The target is a DUF7662 domain-containing protein from Bacillota, possibly just one domain of it.

Target sequence: MHRRKSNKGKYYPLEEYLMSCGSSCVKLSFEDLEKIIGDSLPPSASKHRTWWANGGHVQAFAWLRAGYKVEEVSLGDYVVFVKKEGFYGS

Starting nanobody, numbered sequentially along the chain: DVQLVESGGGVVQPGGSLRLSCVASGYTSSTYDMGWYRQAPGKEREKVAHILGDTNAQYADSAKGRFTISRDESKNTVYLQMNSLRPEDTAAYYCRAHNFKYGLEYWGQGTLVTVSS

A model of the two together, with the target as the first chain:
């Protein structure tokens, strides 16, 4: 069976995951994130809160395009995504 | 690769409970997101719940508070405990396995749930 690999970047699986959720608040451990993306998070994700900023970085496009923003991060442990109604889904 | 077999459907009165099971074969990884979807006649298939790993469960608004998804990786089985069933829960229920990195998606054959007095 032919399967096309995504050319949309390392974090596109996270975008698809969040688009497929149904929840307005999604808590994911770093372990779960790595399962979703099928790769390790870079060291910066565990060291710097700015890696999780809601803009300007390639990884942020994944959750922003899915209509979410990072609400909370516990470095090396978990992140909380919250869905923004209407304003962030367009 | 992955084959999914659902069971546990049946006919139940409103307010009743059912537990659906989905046994996976050919799959070896907790990297699959496992989900339950349903489709009533004449309607589009809709998500009910999904779980990544053993503990990260997400629910559609229609299922919150009534349904619980769980996963036993040692048995390659995903469950949907459905409580407080209503006539509008009547549908074919399908198990889905999805690997987001590779875009691999597998569906079971479905199990029918009928809620009627």
């Amino acid at each position: 069976m032919h399967r096309r690999k995504s050319n949309k970047g390392k974090y596109y699986p996270l975008e698809e995951y969040l688009m497929s959720c149904g929840s307005s608040c999604v808590k994911l451990s770093f372990e779960d994130l790595e399962k979703i993306i099928g790769d390790s998070l870079p060291p910066s994700a565990s060291k710097h809160r700015t890696w999780w900023a809601n803009g300007g970085h390639v990884q942020a496009f994944a959750w922003l395009r899915a209509g979410y923003k990072v609400e909370e991060v516990s470095l090396g442990d978990y992140v909380v995504f919250v869905k923004k109604e209407g304003f962030y889904g367009s | 690769d992955v084959q999914l077999v659902e069971s546990g459907g049946g006919v139940v009165q409103p307010g009743g409970s059912l537990r659906l099971s989905c046994v996976a074969s050919g799959y070896t990884s907790s990297t699959y997101d496992m989900g339950w979807y349903r489709q009533a006649p004449g309607k589009e298939r809709e998500k009910v719940a999904h779980i990544l790993g053993d503990t990260n469960a997400q629910y559609a608004d229609s299922a919150k508070g009534r349904f619980t998804i769980s996963r036993d990786e040692s048995k390659n089985t995903v469950y949907l405990q459905m409580n407080s069933l209503r006539p509008e829960d009547t549908a074919a229920y399908y198990c889905r396995a999805h690997n987001f990195k590779y875009g691999l998606e597998y569906w079971g054959q479905g199990t029918l749930v009928t809620v009627s007095s």

The structures and binding effects here are computed rather than measured, and may be mistaken.

The first round makes three replacements in the binder: Thr31 to Gly in CDR1, Gly53 to Pro in CDR2 and Leu104 to Tyr in CDR3. Together they likely make it a looser binder than the starting design, our reference until something beats it. Thr31 rests against target Lys35, while Gly53 and Leu104 only graze target Lys35 and Arg3, respectively. The variant cannot be placed reliably, and no single replacement can be blamed.

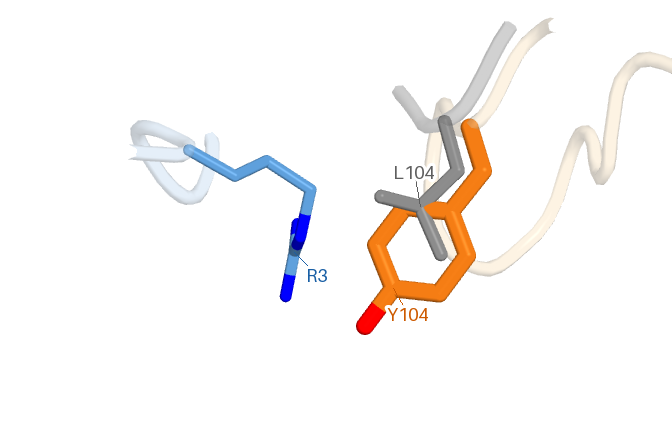
Leu104 to Tyr near target Arg3, overlaid on the earlier pose, with the old side chain gray, the new one orange and target residues blue. Only one of the repeated predictions is pictured each time, with dashes for its possible hydrogen bonds; a bond that most other predictions lack is treated as absent in the text.

Asn56 to Asp, in CDR2, leaves a much weaker predicted binder. Asn56 hydrogen bonds to target Asp32 and to the backbone of target Lys27, whereas the variant has no dependable pose. Aspartate keeps the shape but cannot donate a hydrogen bond, and its charge probably clashes with that of Asp32.

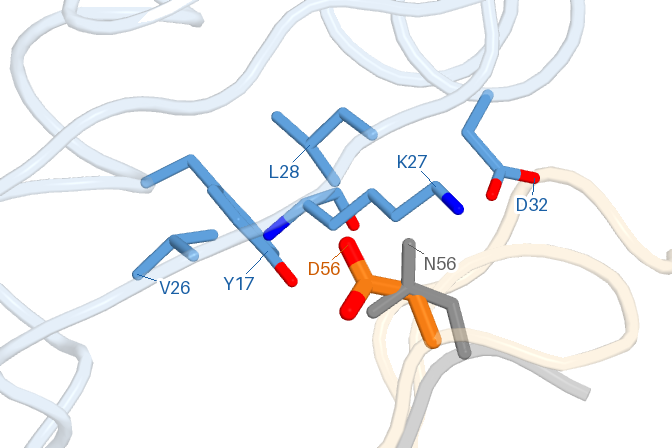
Asn56 to Asp, overlaid on the earlier pose, with target Lys27, Leu28 and Asp32.

For this binder, His98 to Tyr in CDR3 is predicted to help binding. The histidine has no consistent partner, but the tyrosine lies against target Glu16 and hydrogen bonds to both it and target Arg4. Its longer reach seems to put an idle position to work. This variant becomes the reference.

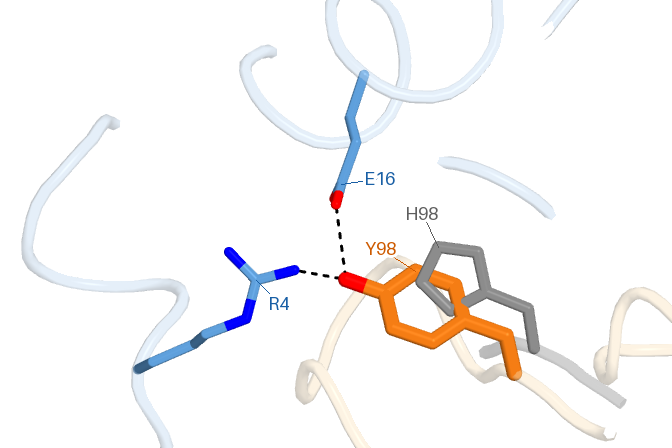
His98 to Tyr with target Arg4 and Glu16.

Phe100 to Met, also in CDR3, sharply weakens predicted affinity. The phenylalanine ring sits against target Pro13, Glu16 and Tyr17, and with methionine the model finds no convincing arrangement. A flexible chain is presumably a poor substitute for a broad, rigid ring, even though both are hydrophobic.

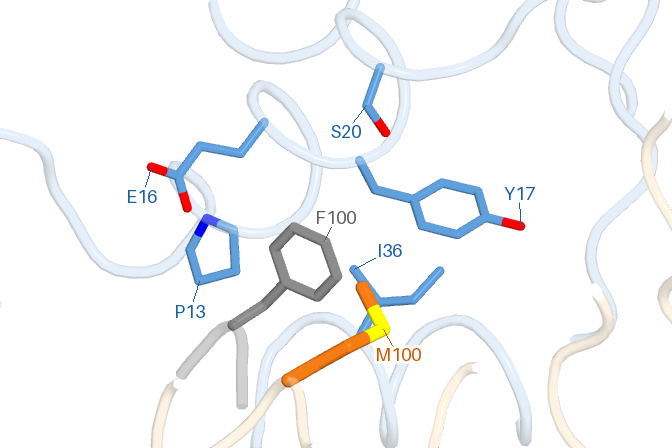
Phe100 to Met with target Pro13, Glu16 and Tyr17.

Tyr98 to Lys likely makes the binder neither tighter nor looser than the reference. Lysine trades the tyrosine's packing and hydrogen bonds for a salt bridge to target Glu16, while binder Gln58 loses its contact with target Cys21. Either long side chain can apparently satisfy Glu16. With nothing gained, Tyr98 stays.

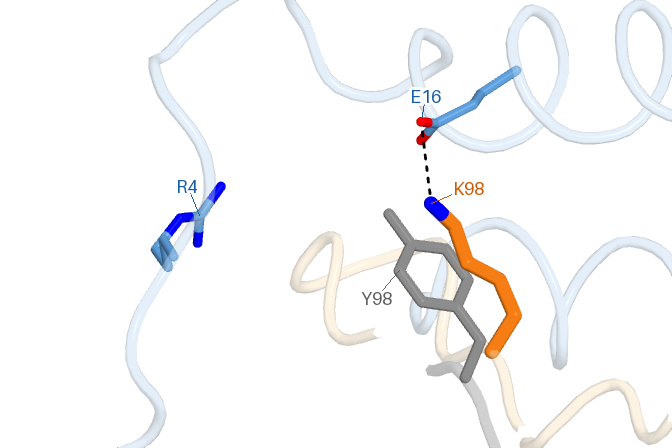
Tyr98 to Lys with target Arg4 and Glu16.

Tyr102 to Lys, in CDR3, leaves a weaker binder in the prediction. The tyrosine leans on target Arg3, whereas the lysine only brushes target Arg4. An aromatic ring is a good neighbor for arginine, and another positive charge is probably unwelcome beside this basic stretch.

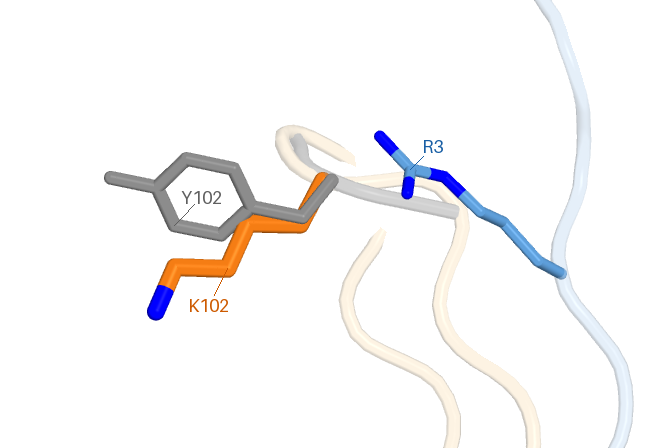
Tyr102 to Lys with target Arg3.

Leu52 to Ile, in CDR2, is expected to hinder binding severely. In this reference the leucine nestles against target Ile36, and its isomer yields no trustworthy pose. Size and hydrophobicity are unchanged, so shape is the likely issue: isoleucine branches closer to the backbone.

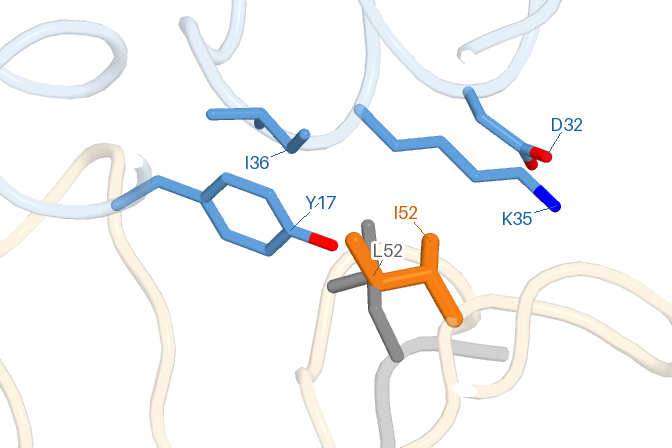
Leu52 to Ile with target Tyr17, Asp32 and Ile36.

The next round combines Thr31 to Ile and Asp33 to Leu in CDR1 with Gln58 to Asp in CDR2, and the set improves predicted affinity. Ile31 gives up the threonine's contact with target Lys35. Leu33 settles against target Tyr17, which the aspartate hardly reached. Asp58 keeps the glutamine's contact with target Cys21 and hydrogen bond to target Ser23, and adds hydrogen bonds to the backbone of target Gly22 and Ser23, a natural role for a carboxylate beside a loop.

The rest of the interface shifts too. Binder Tyr32 now hydrogen bonds to target Asp32 and lies against it and Lys35. Binder Tyr98 and Phe100 ease away from target Glu16, and Phe100 also leaves target Pro13. The credit cannot be divided, and all three replacements enter the reference.

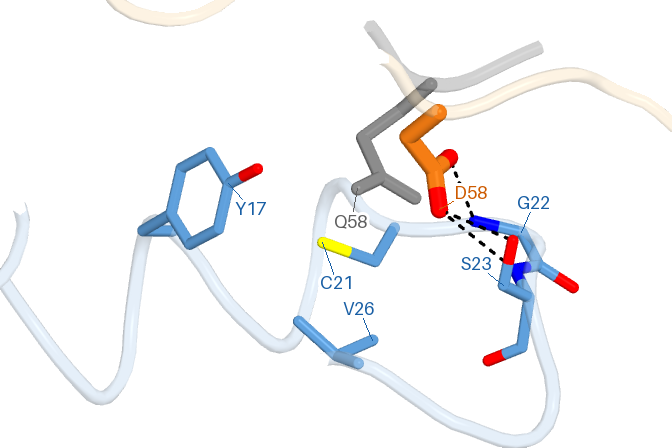
Gln58 to Asp with target Cys21, Gly22 and Ser23.

Gly103 to Gln, in CDR3, likely makes binding neither tighter nor looser. Glycine just skims target Arg3, and glutamine finds no lasting partner, so this position seems to contribute little. The reference keeps its glycine.

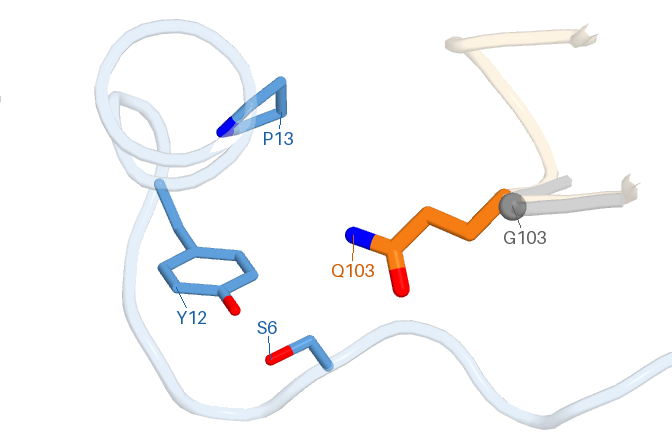
Gly103 to Gln with target Ser6, Tyr12 and Pro13.

Leu33 to Gly leaves a far weaker predicted binder, with no reliable placement. Glycine removes the side chain that covers target Tyr17 and makes the backbone more flexible. Since earlier designs dock with aspartate here, the loss may reflect having no side chain at all as much as losing hydrophobicity.

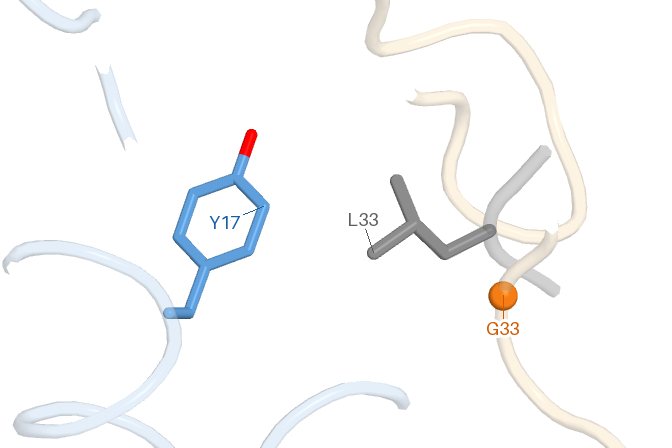
Leu33 to Gly with target Tyr17.

Taken together, Leu52 to Ala, Asp58 to Glu and Gly103 to Leu are predicted to hinder binding badly. Leu52 by now touches target Tyr17, Asp32 and Ile36, Asp58 grips the target's Cys21 to Ser23 loop, and Gly103 is peripheral. The variant has no credible pose. Alanine could leave a cavity and glutamate could overshoot the loop, but this round cannot separate those effects.

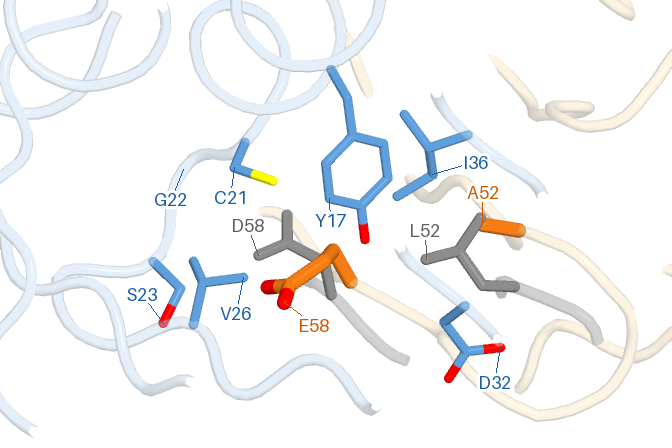
Asp58 to Glu and Leu52 to Ala with target Tyr17, Gly22, Ser23, Asp32 and Ile36.

Tyr59 to Asp, in CDR2, greatly weakens computed affinity. Both residues make only glancing contact with target Gly22, so the contacts do not explain the result. The tyrosine may support the nanobody's own structure.

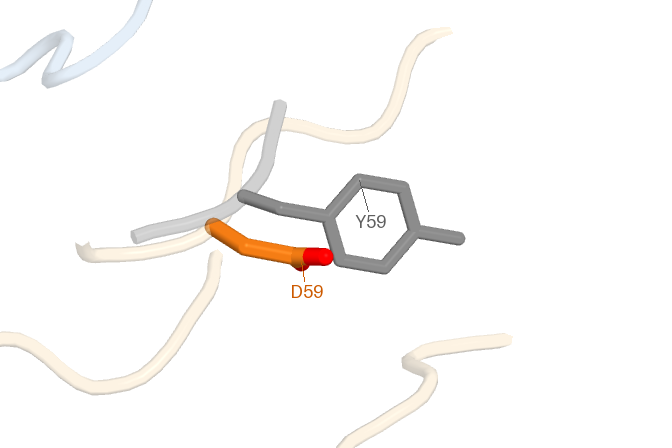
Tyr59 to Asp, with no target residue close enough to draw.

Leu52 to Lys likely makes the binder much looser than the reference, and its position on the target becomes uncertain. The leucine's site is lined by target Tyr17, Asp32 and Ile36. Pairing lysine with Asp32 looks plausible on paper, but the site seems to need leucine's compact nonpolar shape more than a complementary charge.

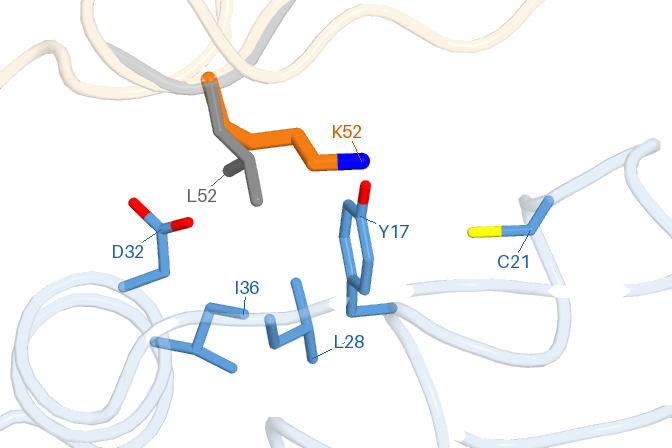
Leu52 to Lys, overlaid on the earlier pose, with target Tyr17, Asp32 and Ile36.

Asp54 to Lys, in CDR2, leaves a stronger predicted binder, which becomes the reference. Neither residue holds a steady contact with the target, so no direct interaction accounts for the gain. A longer-range effect of reversing the charge is possible, but that is conjecture.

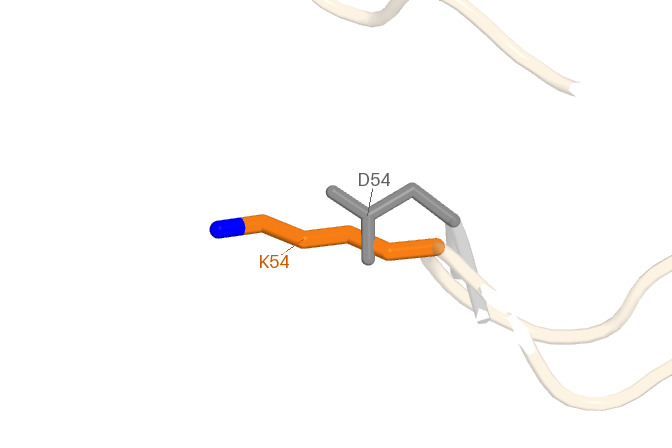
Asp54 to Lys, with no target residue near enough to be shown.

Asp58 to Tyr, Tyr98 to Asp and Gly103 to Leu are jointly expected to hinder binding heavily. In the reference, Asp58 hydrogen bonds to target Gly22 and Ser23, while Tyr98 and Gly103 only graze target Glu16 and Arg3, respectively. No dependable complex emerges. A bulky ring in place of the loop-binding carboxylate and a new acid near Glu16 are both suspects, though neither is tested alone.

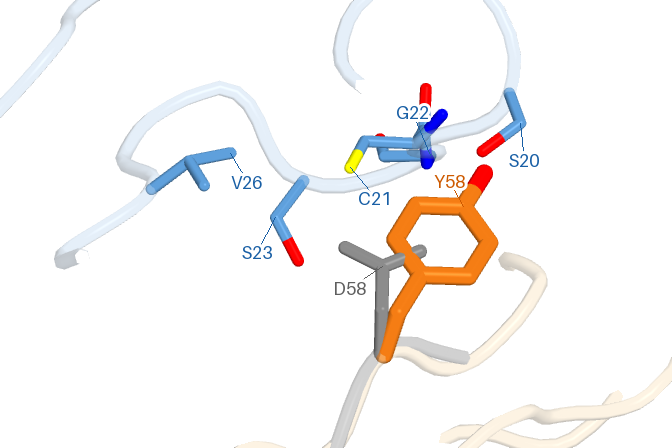
Asp58 to Tyr, overlaid on the earlier pose, with target Cys21, Gly22 and Ser23.

Phe100 to Leu weakens predicted affinity. The ring now spans target Lys35 and Ile36, and leucine keeps only Ile36. Binder Tyr98 regains its packing and hydrogen bond with target Glu16, but this does not make up the difference. As with methionine, an aliphatic side chain appears unable to cover what the ring does.

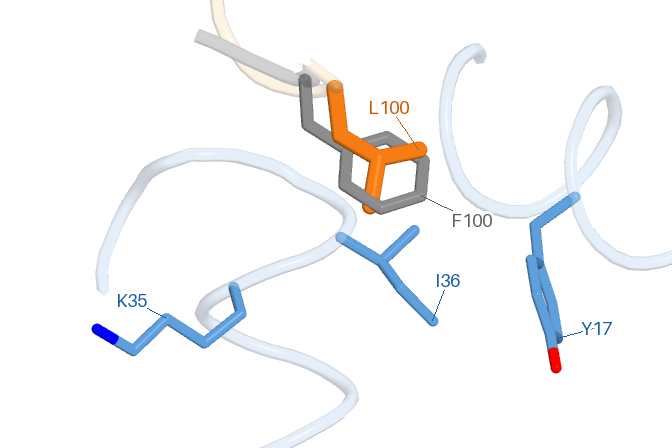
Phe100 to Leu with target Tyr17, Lys35 and Ile36.

Tyr32 to Leu, in CDR1, likely makes for a far looser binder. Leucine still touches target Lys35 and picks up Ile36, but loses the tyrosine's packing and hydrogen bond with target Asp32. Binder Asn56 loses its hydrogen bond to Asp32 as well. Extra hydrophobic contact seems poor compensation for leaving that carboxylate without these partners.

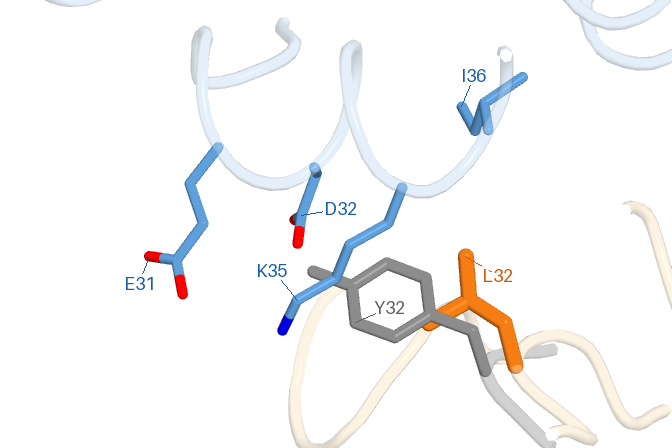
Tyr32 to Leu with target Asp32, Lys35 and Ile36.

Leu52 to Tyr leaves a much weaker binder in the model. Tyrosine keeps contact with target Tyr17 but loses Asp32 and Ile36. Binder His50 comes away from Tyr17, and binder Asn56 loses its hydrogen bond to the target Lys27 backbone. Binder Tyr98 and Phe100 gain contact with target Glu16, yet the balance stays unfavorable. The ring is probably too large for the site and displaces its neighbors.

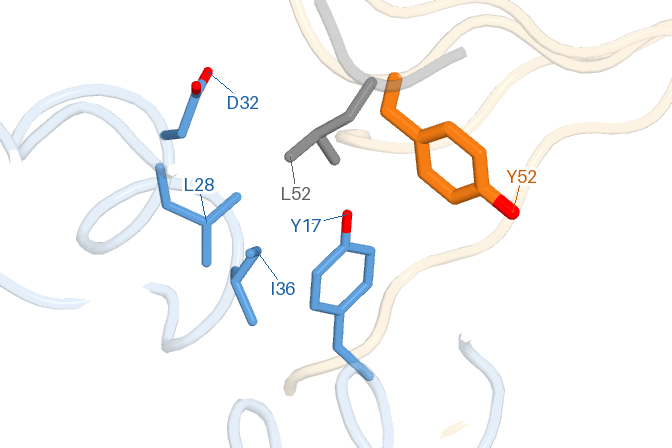
Leu52 to Tyr with target Tyr17, Asp32 and Ile36.

The best design overall carries Thr31 to Ile, Asp33 to Leu, Asp54 to Lys, Gln58 to Asp and His98 to Tyr. It is predicted to bind far better than the starting nanobody, and its interface is modelled with confidence.

Its sequence is: DVQLVESGGGVVQPGGSLRLSCVASGYTSSIYLMGWYRQAPGKEREKVAHILGKTNADYADSAKGRFTISRDESKNTVYLQMNSLRPEDTAAYYCRAYNFKYGLEYWGQGTLVTVSS

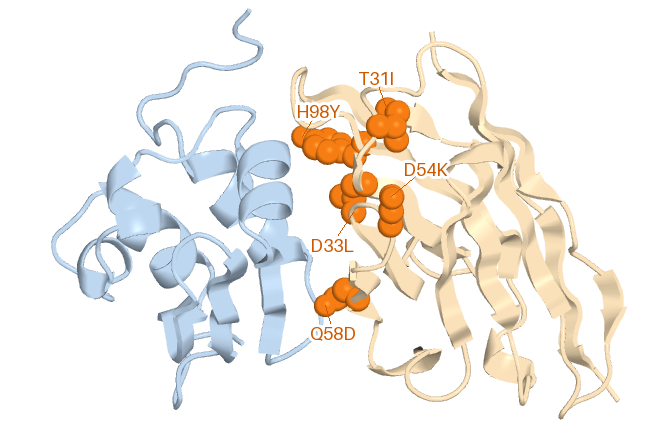
The whole final complex, with the target pale blue, the binder pale orange and side chains that differ from the start as orange spheres.

The predictions favor a binder that fits closely around target Tyr17, Asp32, Lys35 and Ile36. They call for leucine at binder position 52, where isoleucine, lysine and tyrosine each fail, and an aromatic ring at 100. Target Asp32 is best served by hydrogen bond donors, binder Tyr32 and Asn56, with the latter also reaching the target Lys27 backbone. Binder His50 lies against target Tyr17 and hydrogen bonds to it, and framework Lys47 bonds to the target Ser20 backbone, though neither is varied here.

Around that core, the predictions favor a short carboxylate at binder position 58 for the target's Gly22 and Ser23 loop and leucine at 33, with the caveat that these arrive together. They prefer tyrosine or lysine at 98 near target Glu16, tyrosine at 102 beside target Arg3 and, for reasons the contacts do not reveal, lysine at 54 and tyrosine at 59. What they warn against is an acid facing target Asp32, a positive charge at binder position 102, glycine at 33 and seemingly conservative swaps at 52, 56 or 100.